The target was a HAD family hydrolase from Planctomycetota, possibly a single domain of the full protein.

Target sequence: MNIAFDIDDTITRHPVFFALVSQALVQAGHRVLILTFRDEHYRETTEADLHTWGITYDQLICWSMETCDLADIDTWKAEECRRHGVDVFFEDDPDVLARVDAATVCFMPFGSVSKSQKWNLTTARR

The starting binder was a 65-residue minibinder with three helices: MKTLEEIIDESKHPEVFVIILEAALLDMRLAYAKGIIKPSDDPNDPNNKQIREFEELVKKLKAKQ

Structure prediction before any mutation:
């Protein structure tokens, strides 16, 4: 399967969870993709951060201000999920998830440490 | 909207969801060990309910394999 992770407010909120899942998925022969609005210009910094968090991934897909039309930013993650055949997508932004194809299983991995609730795995499907 | 259980019941790749759920359980266990989450004896505590739900889903998924 192809499993995609957002970075900001997804990996950064739950780095231990995503490190564990990414490592286990790749070891089991699945493909892990990172799909981020972080610009391609900062790829090296983004890769350093992923390494620091212990994320195992097969491909990093960055937004590019130089090659992408800004008018397409609202649909870009959904189109990248389609283009890469993403089966499972972890993303915190419900507006992004609402545009993703119905065939993709989407999770919003929210939790509130202050309320002693670590996880809330939800799909944002219509 | 489909529930997590409904998605799991329809899945042809139960091993992926076992990985996801077991990683979530381990992450919660580590959060207790580090003192990020305080242990509770209340069965209605949100973390206790979520742990039970995930453990039950893992059992269901492993029975499909």
């Amino acid at each position: 399967m192809n499993i995609a992770f957002d970075i900001d407010d997804t990996i950064t909120r739950h780095p231990v969870f995503f490190a564990l899942v990414s490592q286990a998925l790749v070891q089991a022969g699945h493909r892990v993709l990172i799909l981020t609005f972080r610009d391609e210009h900062y790829r090296e910094t983004t890769e350093a951060d992923l390494h620091t968090w212990g994320i195992t991934y097969d491909q990093l897909i960055c937004w590019s201000m130089e090659t992408c039309d800004l008018a397409d930013i609202d649909t870009w993650k959904a189109e990248e999920c389609r283009r890469h055949g993403v089966d499972v997508f972890f993303e915190d932004d419900p507006d992004v998830l609402a545009r993703v194809d119905a065939a993709t299983v989407c999770f919003m991995p929210f939790g509130s440490v202050s309320k002693s609730q670590k996880w809330n795995l939800t799909t944002a499907r219509r | 909207m489909k529930t997590l259980e409904e998605i799991i019941d329809e899945s042809k790749h139960p091993e992926v969801f076992v990985i996801i759920l077991e990683a979530a359980l381990l992450d919660m266990r580590l959060a207790y060990a580090k003192g990020i989450i305080k242990p509770s004896d209340d069965p209605n505590d949100p973390n206790n309910k979520q742990i039970r739900e995930f453990e039950e889903l893992v059992k269901k998924l492993k029975a499909k394999q």

The site comprised a target helix bearing Phe17, Leu20, Val21, Ala24 and Leu25, strands bearing Phe90, Val105, Phe107 and Leu121, and loops bearing Met1, His30, Lys118 and Trp119. All structures here were computed, and every verdict on binding was a prediction from a modeled interface, not a measurement. Each mutant of the binder was built on, and compared with, the best design so far, called the template.

The first mutant was Asp27Asn/Ile37Met/Asn47Asp. Asp27 lay against target Phe17 and formed a salt bridge with target Lys118, which Ile37 and Asn47 only brushed. The variant was predicted to bring no gain and no loss, so the template stayed. Asn27 hydrogen-bonded to target His14 while Asp47 took over the salt bridge, perhaps an even trade.

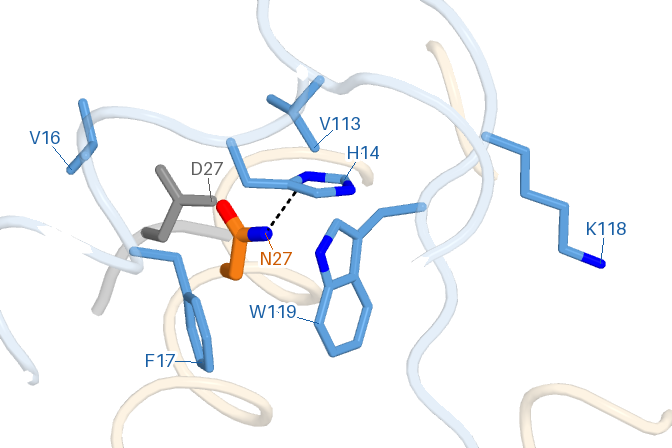
Asp27Asn near target His14, Phe17 and Lys118, with the old side chain gray, the new one orange and target residues blue. Here and below, any dashes link polar atoms that lie close in one sampled model; the description keeps to bonds found in a majority of the models.

In His13Ala/Ile19Val/Ala23Leu, the original residues met the target at Met1 (His13), at Val21, Ala24 and Leu25 (Ile19), and at Phe17 and Val21 (Ala23). This binder was expected to bind less readily. Val19 reached only Leu25, and Leu23 traded target Phe17 for Leu20, suggesting a poorer fit between the helices.

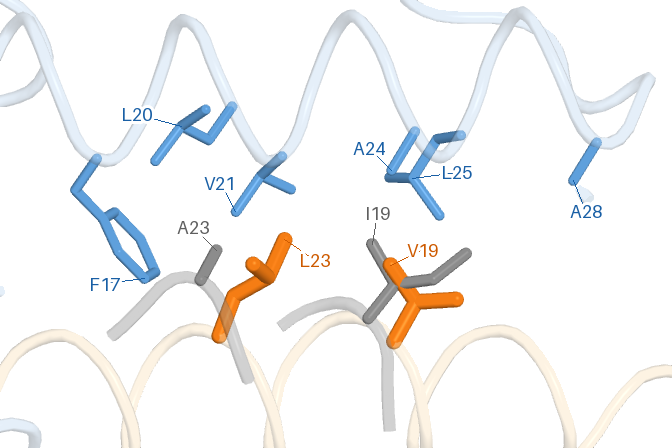
Ala23Leu and Ile19Val beside target Phe17, Leu20, Val21 and Leu25.

Met1Arg/Ile19Gln/Leu26Phe changed a residue grazing target Arg125, along with Ile19 and Leu26, which rested on the target helix, the latter at Leu20. The predicted effect on affinity was strongly detrimental. No reliable complex emerged; a polar glutamine on a hydrophobic patch was one plausible cause.

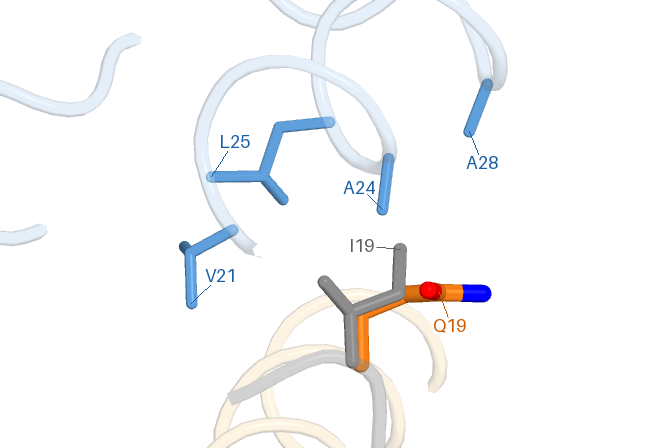
Ile19Gln facing target Val21, Ala24 and Leu25.

Phe17Leu/Leu26His replaced the binder's contacts with target Phe107 and Leu20, respectively. The variant was dropped, with far worse modeled binding. Leu17 still reached Phe107, but His26 scarcely met Leu20, and binder Met28 lost target Trp119. Reduced hydrophobic burial probably contributed.

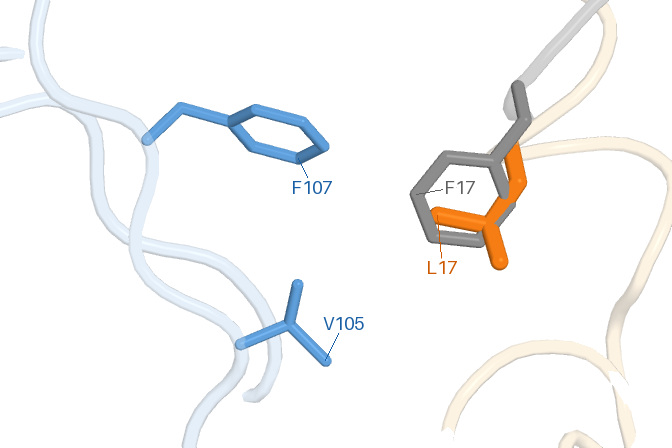
Phe17Leu beside target Val105 and Phe107.

Next came Val16Ile/Met28Pro. Binder Val16 nestled among target Met1, Leu25 and His30, and Met28 leaned on target Trp119. The binder was now predicted to bind far less readily. Ile16 kept its partners, whereas Pro28 had none and binder Asp27 lost target Phe17. Proline, lacking a backbone amide hydrogen, may have distorted helix 2.

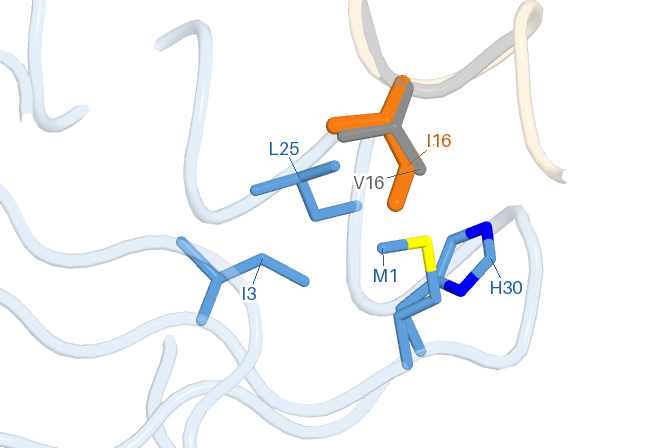
Val16Ile among target Met1, Ile3, Leu25 and His30.

Asp27Asn/Leu30Glu/Asn47Asp again altered the two residues near target Lys118, together with Leu30, which skimmed target Val16. The computed effect on affinity was beneficial, and this became the template. Asn27 retained target Phe17, Glu30 made no lasting contact, and Asp47 hovered by the target's Lys115–Lys118 loop. Added negative charge may have suited those lysines, though the contacts did not settle the cause.

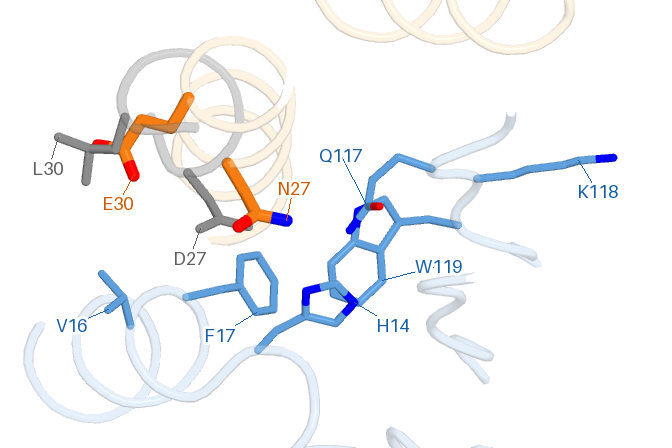
Asp27Asn and Leu30Glu near target Val16, Phe17 and Lys118.

Glu15Leu/Ile20Met/Asn27Ser/Asp47Thr changed Glu15, hydrogen-bonded to target His30; Ile20, seated on target Phe90 and Phe107; and the recently introduced Asn27 and Asp47. The variant was a drop, predicted to bind much worse. It had no dependable placement. Leucine could not supply Glu15's hydrogen bond, but any of the mutations might have mattered.

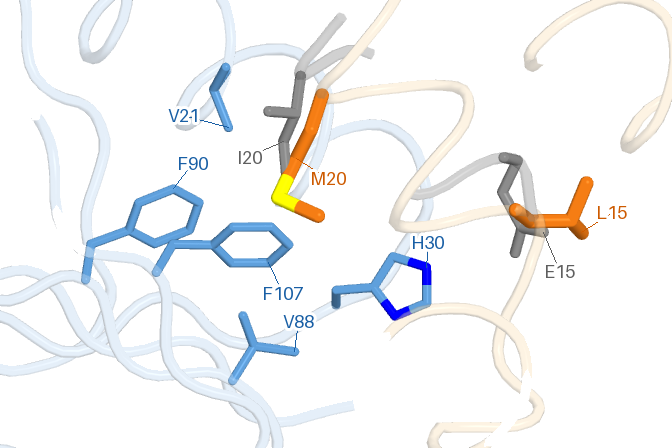
Ile20Met and Glu15Leu near target His30, Phe90 and Phe107.

In Ala33Lys/Ile37Met, Ala33 had no steady target partner, while Ile37 lay against target Gln117. The resulting binder was expected to bind more readily and became the template. It shifted position, with Met37 lightly touching target Ala124 and Arg125 and Lys33 still unengaged. These sparse contacts did not explain the gain.

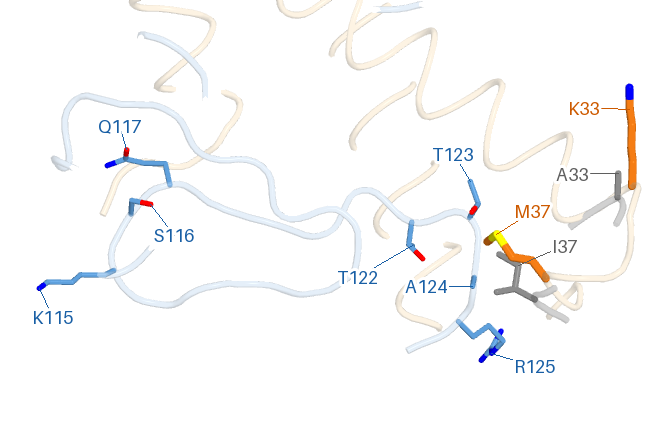
Ile37Met and Ala33Lys near target Gln117, Ala124 and Arg125.

Ala24Glu/Asn27Gln enlarged binder Ala24, just within reach of target Phe17 and Leu121, and Asn27, which rested on that same Phe17. The modeled effect on affinity was detrimental. Gln27 moved to target Trp119, and binder Phe54 lost target Leu121. Glu24 placed a charge beside largely nonpolar groups, which was probably unfavorable.

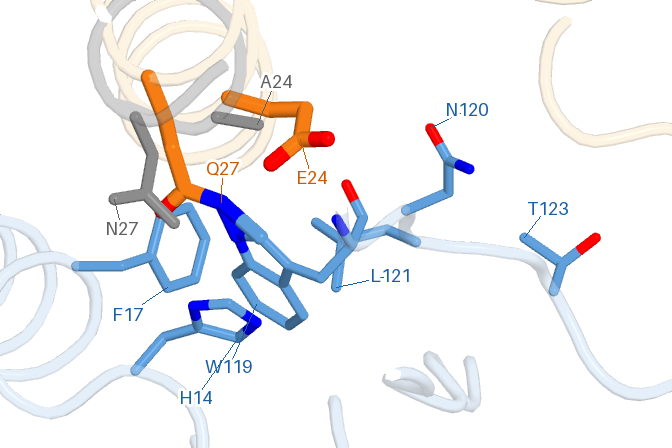
Asn27Gln and Ala24Glu near target Phe17, Trp119 and Leu121.

Asn27His/Met37Leu revisited the contact with target Phe17 and the light touch on target Ala124 and Arg125. For this variant the prediction was neither gain nor loss, leaving the template unchanged. His27 hydrogen-bonded to target His14 and lay against Phe17 and Trp119, while Leu37 met target Lys118. Extra contacts evidently did not guarantee an advantage.

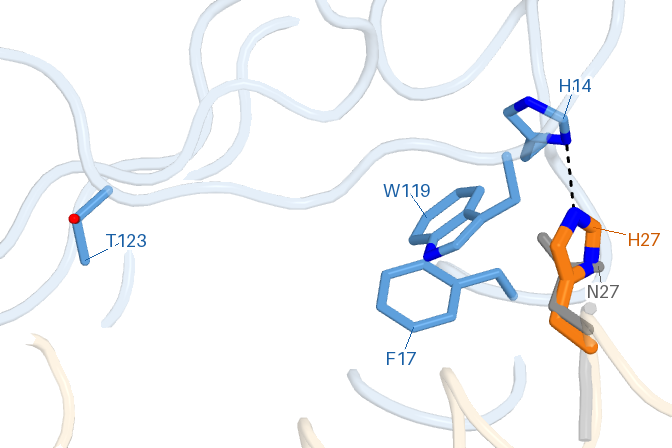
Asn27His beside target His14, Phe17 and Trp119.

Leu4Trp/His13Trp/Ala23Trp/Gln50Leu replaced residues that met the target at Trp119 (Leu4), Met1 and His30 (His13), Phe17 and Leu20 (Ala23) and, faintly, Trp119–Thr122 (Gln50). This binder was computed to bind far less readily. It could not be placed with confidence, possibly because the tryptophans crowded the interface, particularly where alanine had been.

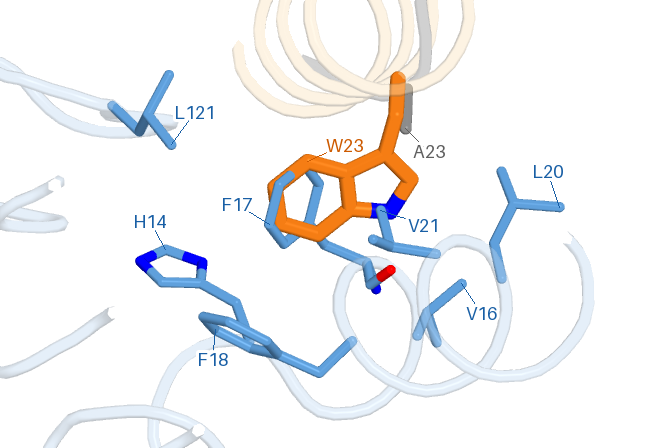
Ala23Trp, laid onto the template's pose, near target Phe17, Leu20 and Val21.

In Ile20Leu/Asn27Leu/Lys38Pro, Ile20 had contacted target Phe90 and Phe107, Asn27 target Phe17, and Lys38 nothing consistently. The expected effect on affinity was severely detrimental. The binder shifted, yet Leu20 and Leu27 kept those partners and added target Val21 and Val16, respectively, while Pro38 stayed clear. The contacts left the loss unexplained.

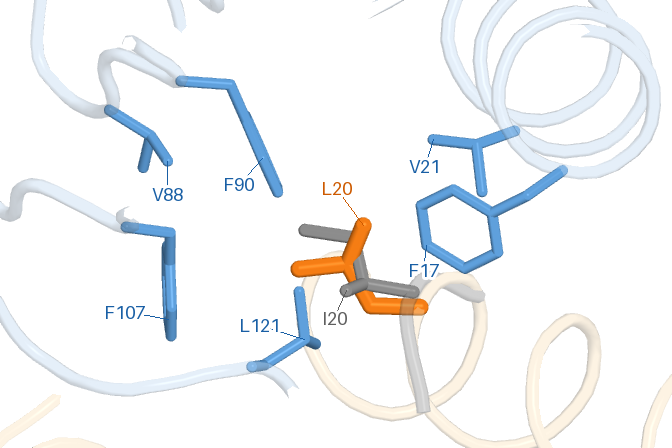
Ile20Leu among target Val21, Phe90 and Phe107.

Thr3Ser/Asn44Asp/Gln50Ser/Leu61Tyr lay mostly outside the interface; only Gln50 grazed the target, along Trp119–Thr122. The variant was a keeper, predicted to bind better, and became the template. Ser50 just reached target Asn120, the other new residues remained unengaged, and the binder shifted, bringing its Ala24 against target Trp119. The benefit may have been indirect, and no single mutation could be credited.

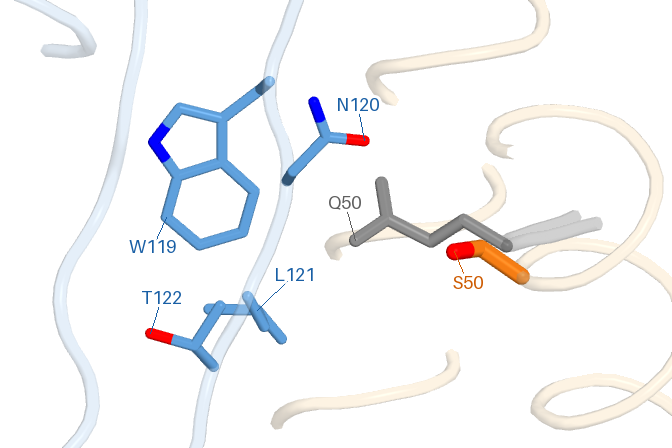
Gln50Ser beside target Trp119, Asn120, Leu121 and Thr122.

Leu4His/Ile19His/Met37Leu altered Leu4, now on target Phe107; Ile19, on the target helix; and Met37, now against target Lys118. The binder was predicted to bind much less readily. No trustworthy pose resulted. Leu37 had appeared in a neutral mutant, so the polar histidines at hydrophobic contacts were the likelier cause.

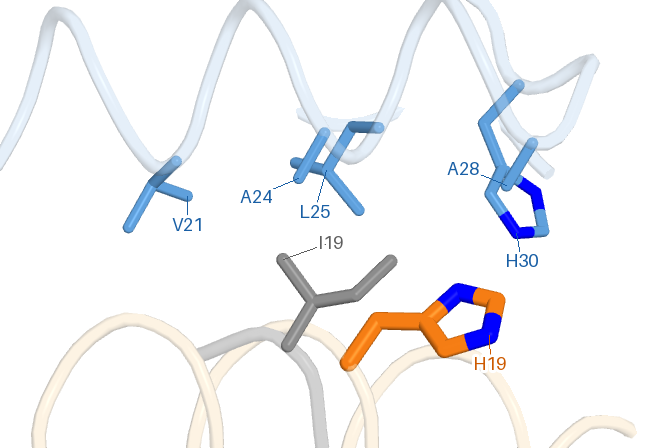
Ile19His facing target Val21, Ala24 and Leu25.

Leu21Ser/Ile36Asn changed binder Leu21, which had no regular target partner, and Ile36, which leaned on target Gln117. The predicted effect on affinity was very detrimental. The binding arrangement became uncertain. Both mutations removed hydrophobic side chains that may have supported the binder's own fold.

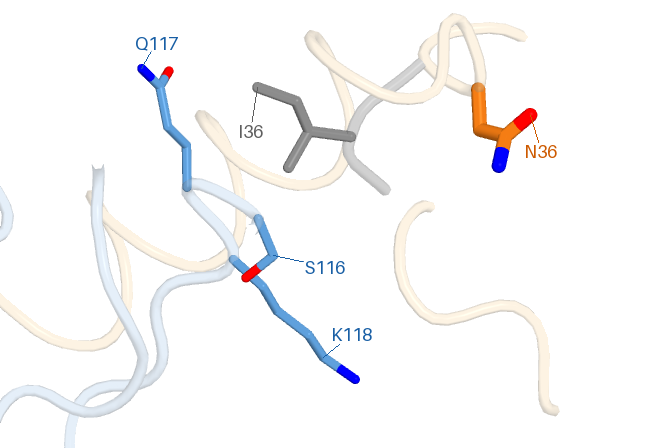
Ile36Asn, laid onto the template's pose, beside target Ser116, Gln117 and Lys118.

In Lys2Tyr/Glu15Pro/Ile20Leu, Lys2 had brushed target Arg125, Glu15 had hydrogen-bonded to target His30, and Ile20 had sat on target Phe90. The variant was dropped as a far worse predicted binder. It found no convincing position. Pro15 could not make that hydrogen bond and may have disturbed helix 2, while Leu20 again appeared in a large loss.

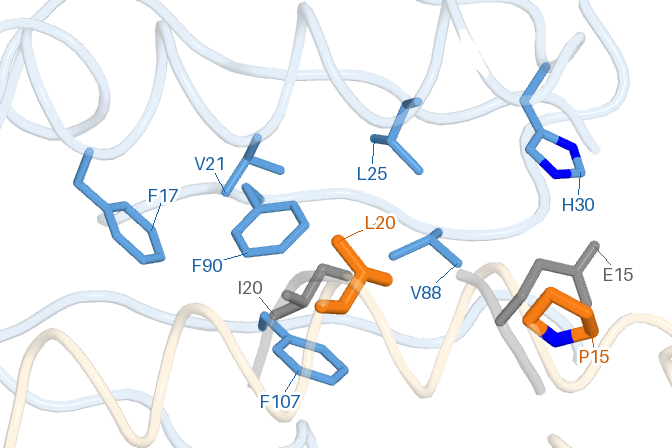
Ile20Leu and Glu15Pro near target His30, Phe90 and Phe107.

Phe17Leu/Ala23Val/Asp47Glu replaced binder Phe17, by now touching target Met1, Val88, Val105 and Phe107; Ala23, against target Phe17 and Leu20; and Asp47, salt-bridged to target Lys118. This binder was expected to bind far less readily. Leu17 retained only Phe107, and Glu47 lost the salt bridge. Val23 added target Val21 while binder Ile19 lost target Val21 and Ala24, suggesting that the extra bulk displaced its neighbor.

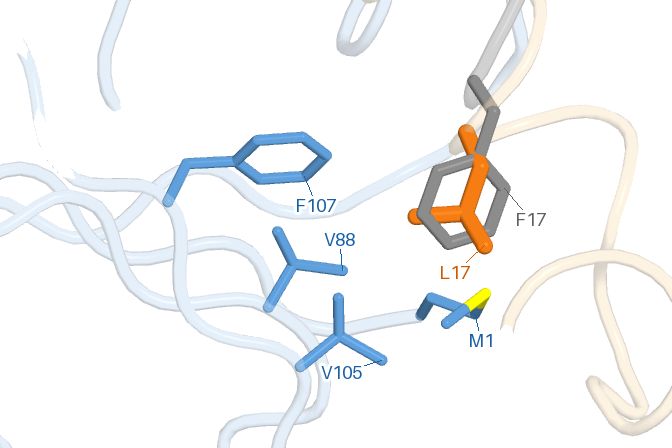
Phe17Leu beside target Met1, Val88, Val105 and Phe107.

The best design was therefore the last template, carrying Thr3Ser/Asp27Asn/Leu30Glu/Ala33Lys/Ile37Met/Asn44Asp/Asn47Asp/Gln50Ser/Leu61Tyr. It was predicted to bind far better than the starting binder, with a confidently modeled interface.

Final sequence: MKSLEEIIDESKHPEVFVIILEAALLNMREAYKKGIMKPSDDPDDPDNKSIREFEELVKKYKAKQ

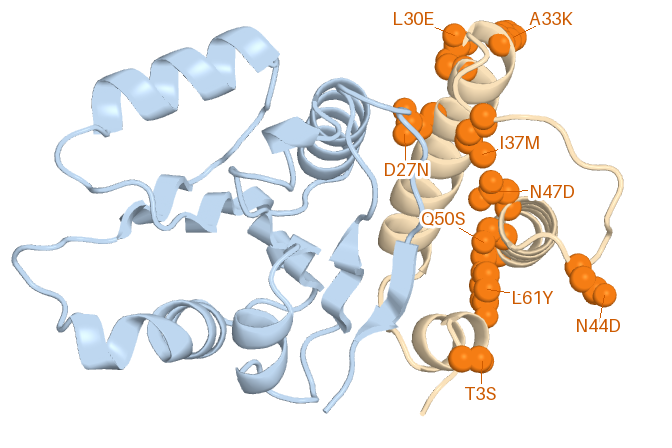
The final complex, with the target pale blue, the binder pale orange and side chains that differ from the start as orange spheres.

For this target, the predictions favored a hydrophobic face on binder helix 2, preserved from the start: Val16 by target Leu25 and His30, aromatic Phe17 over target Val88, Val105 and Phe107, Ile19 along the target helix, and Ile20 on target Phe90. Small alanines suited binder positions 23 and 24. Binder Leu4 and Phe54 added nonpolar contacts with target Phe107 and Leu121. At the edges, the models favored Glu15 hydrogen-bonding to target His30, Asp47 near target Lys118, and asparagine or histidine at binder position 27.

The predicted gains came from changes around or away from this core. Best avoided were polar residues at binder positions 4, 19, 21 and 36, extra bulk at 23 and 24, leucine at 17 or 20, replacement of Leu26, and proline within helix 2. Because mutations always came in groups, these preferences remained inferences.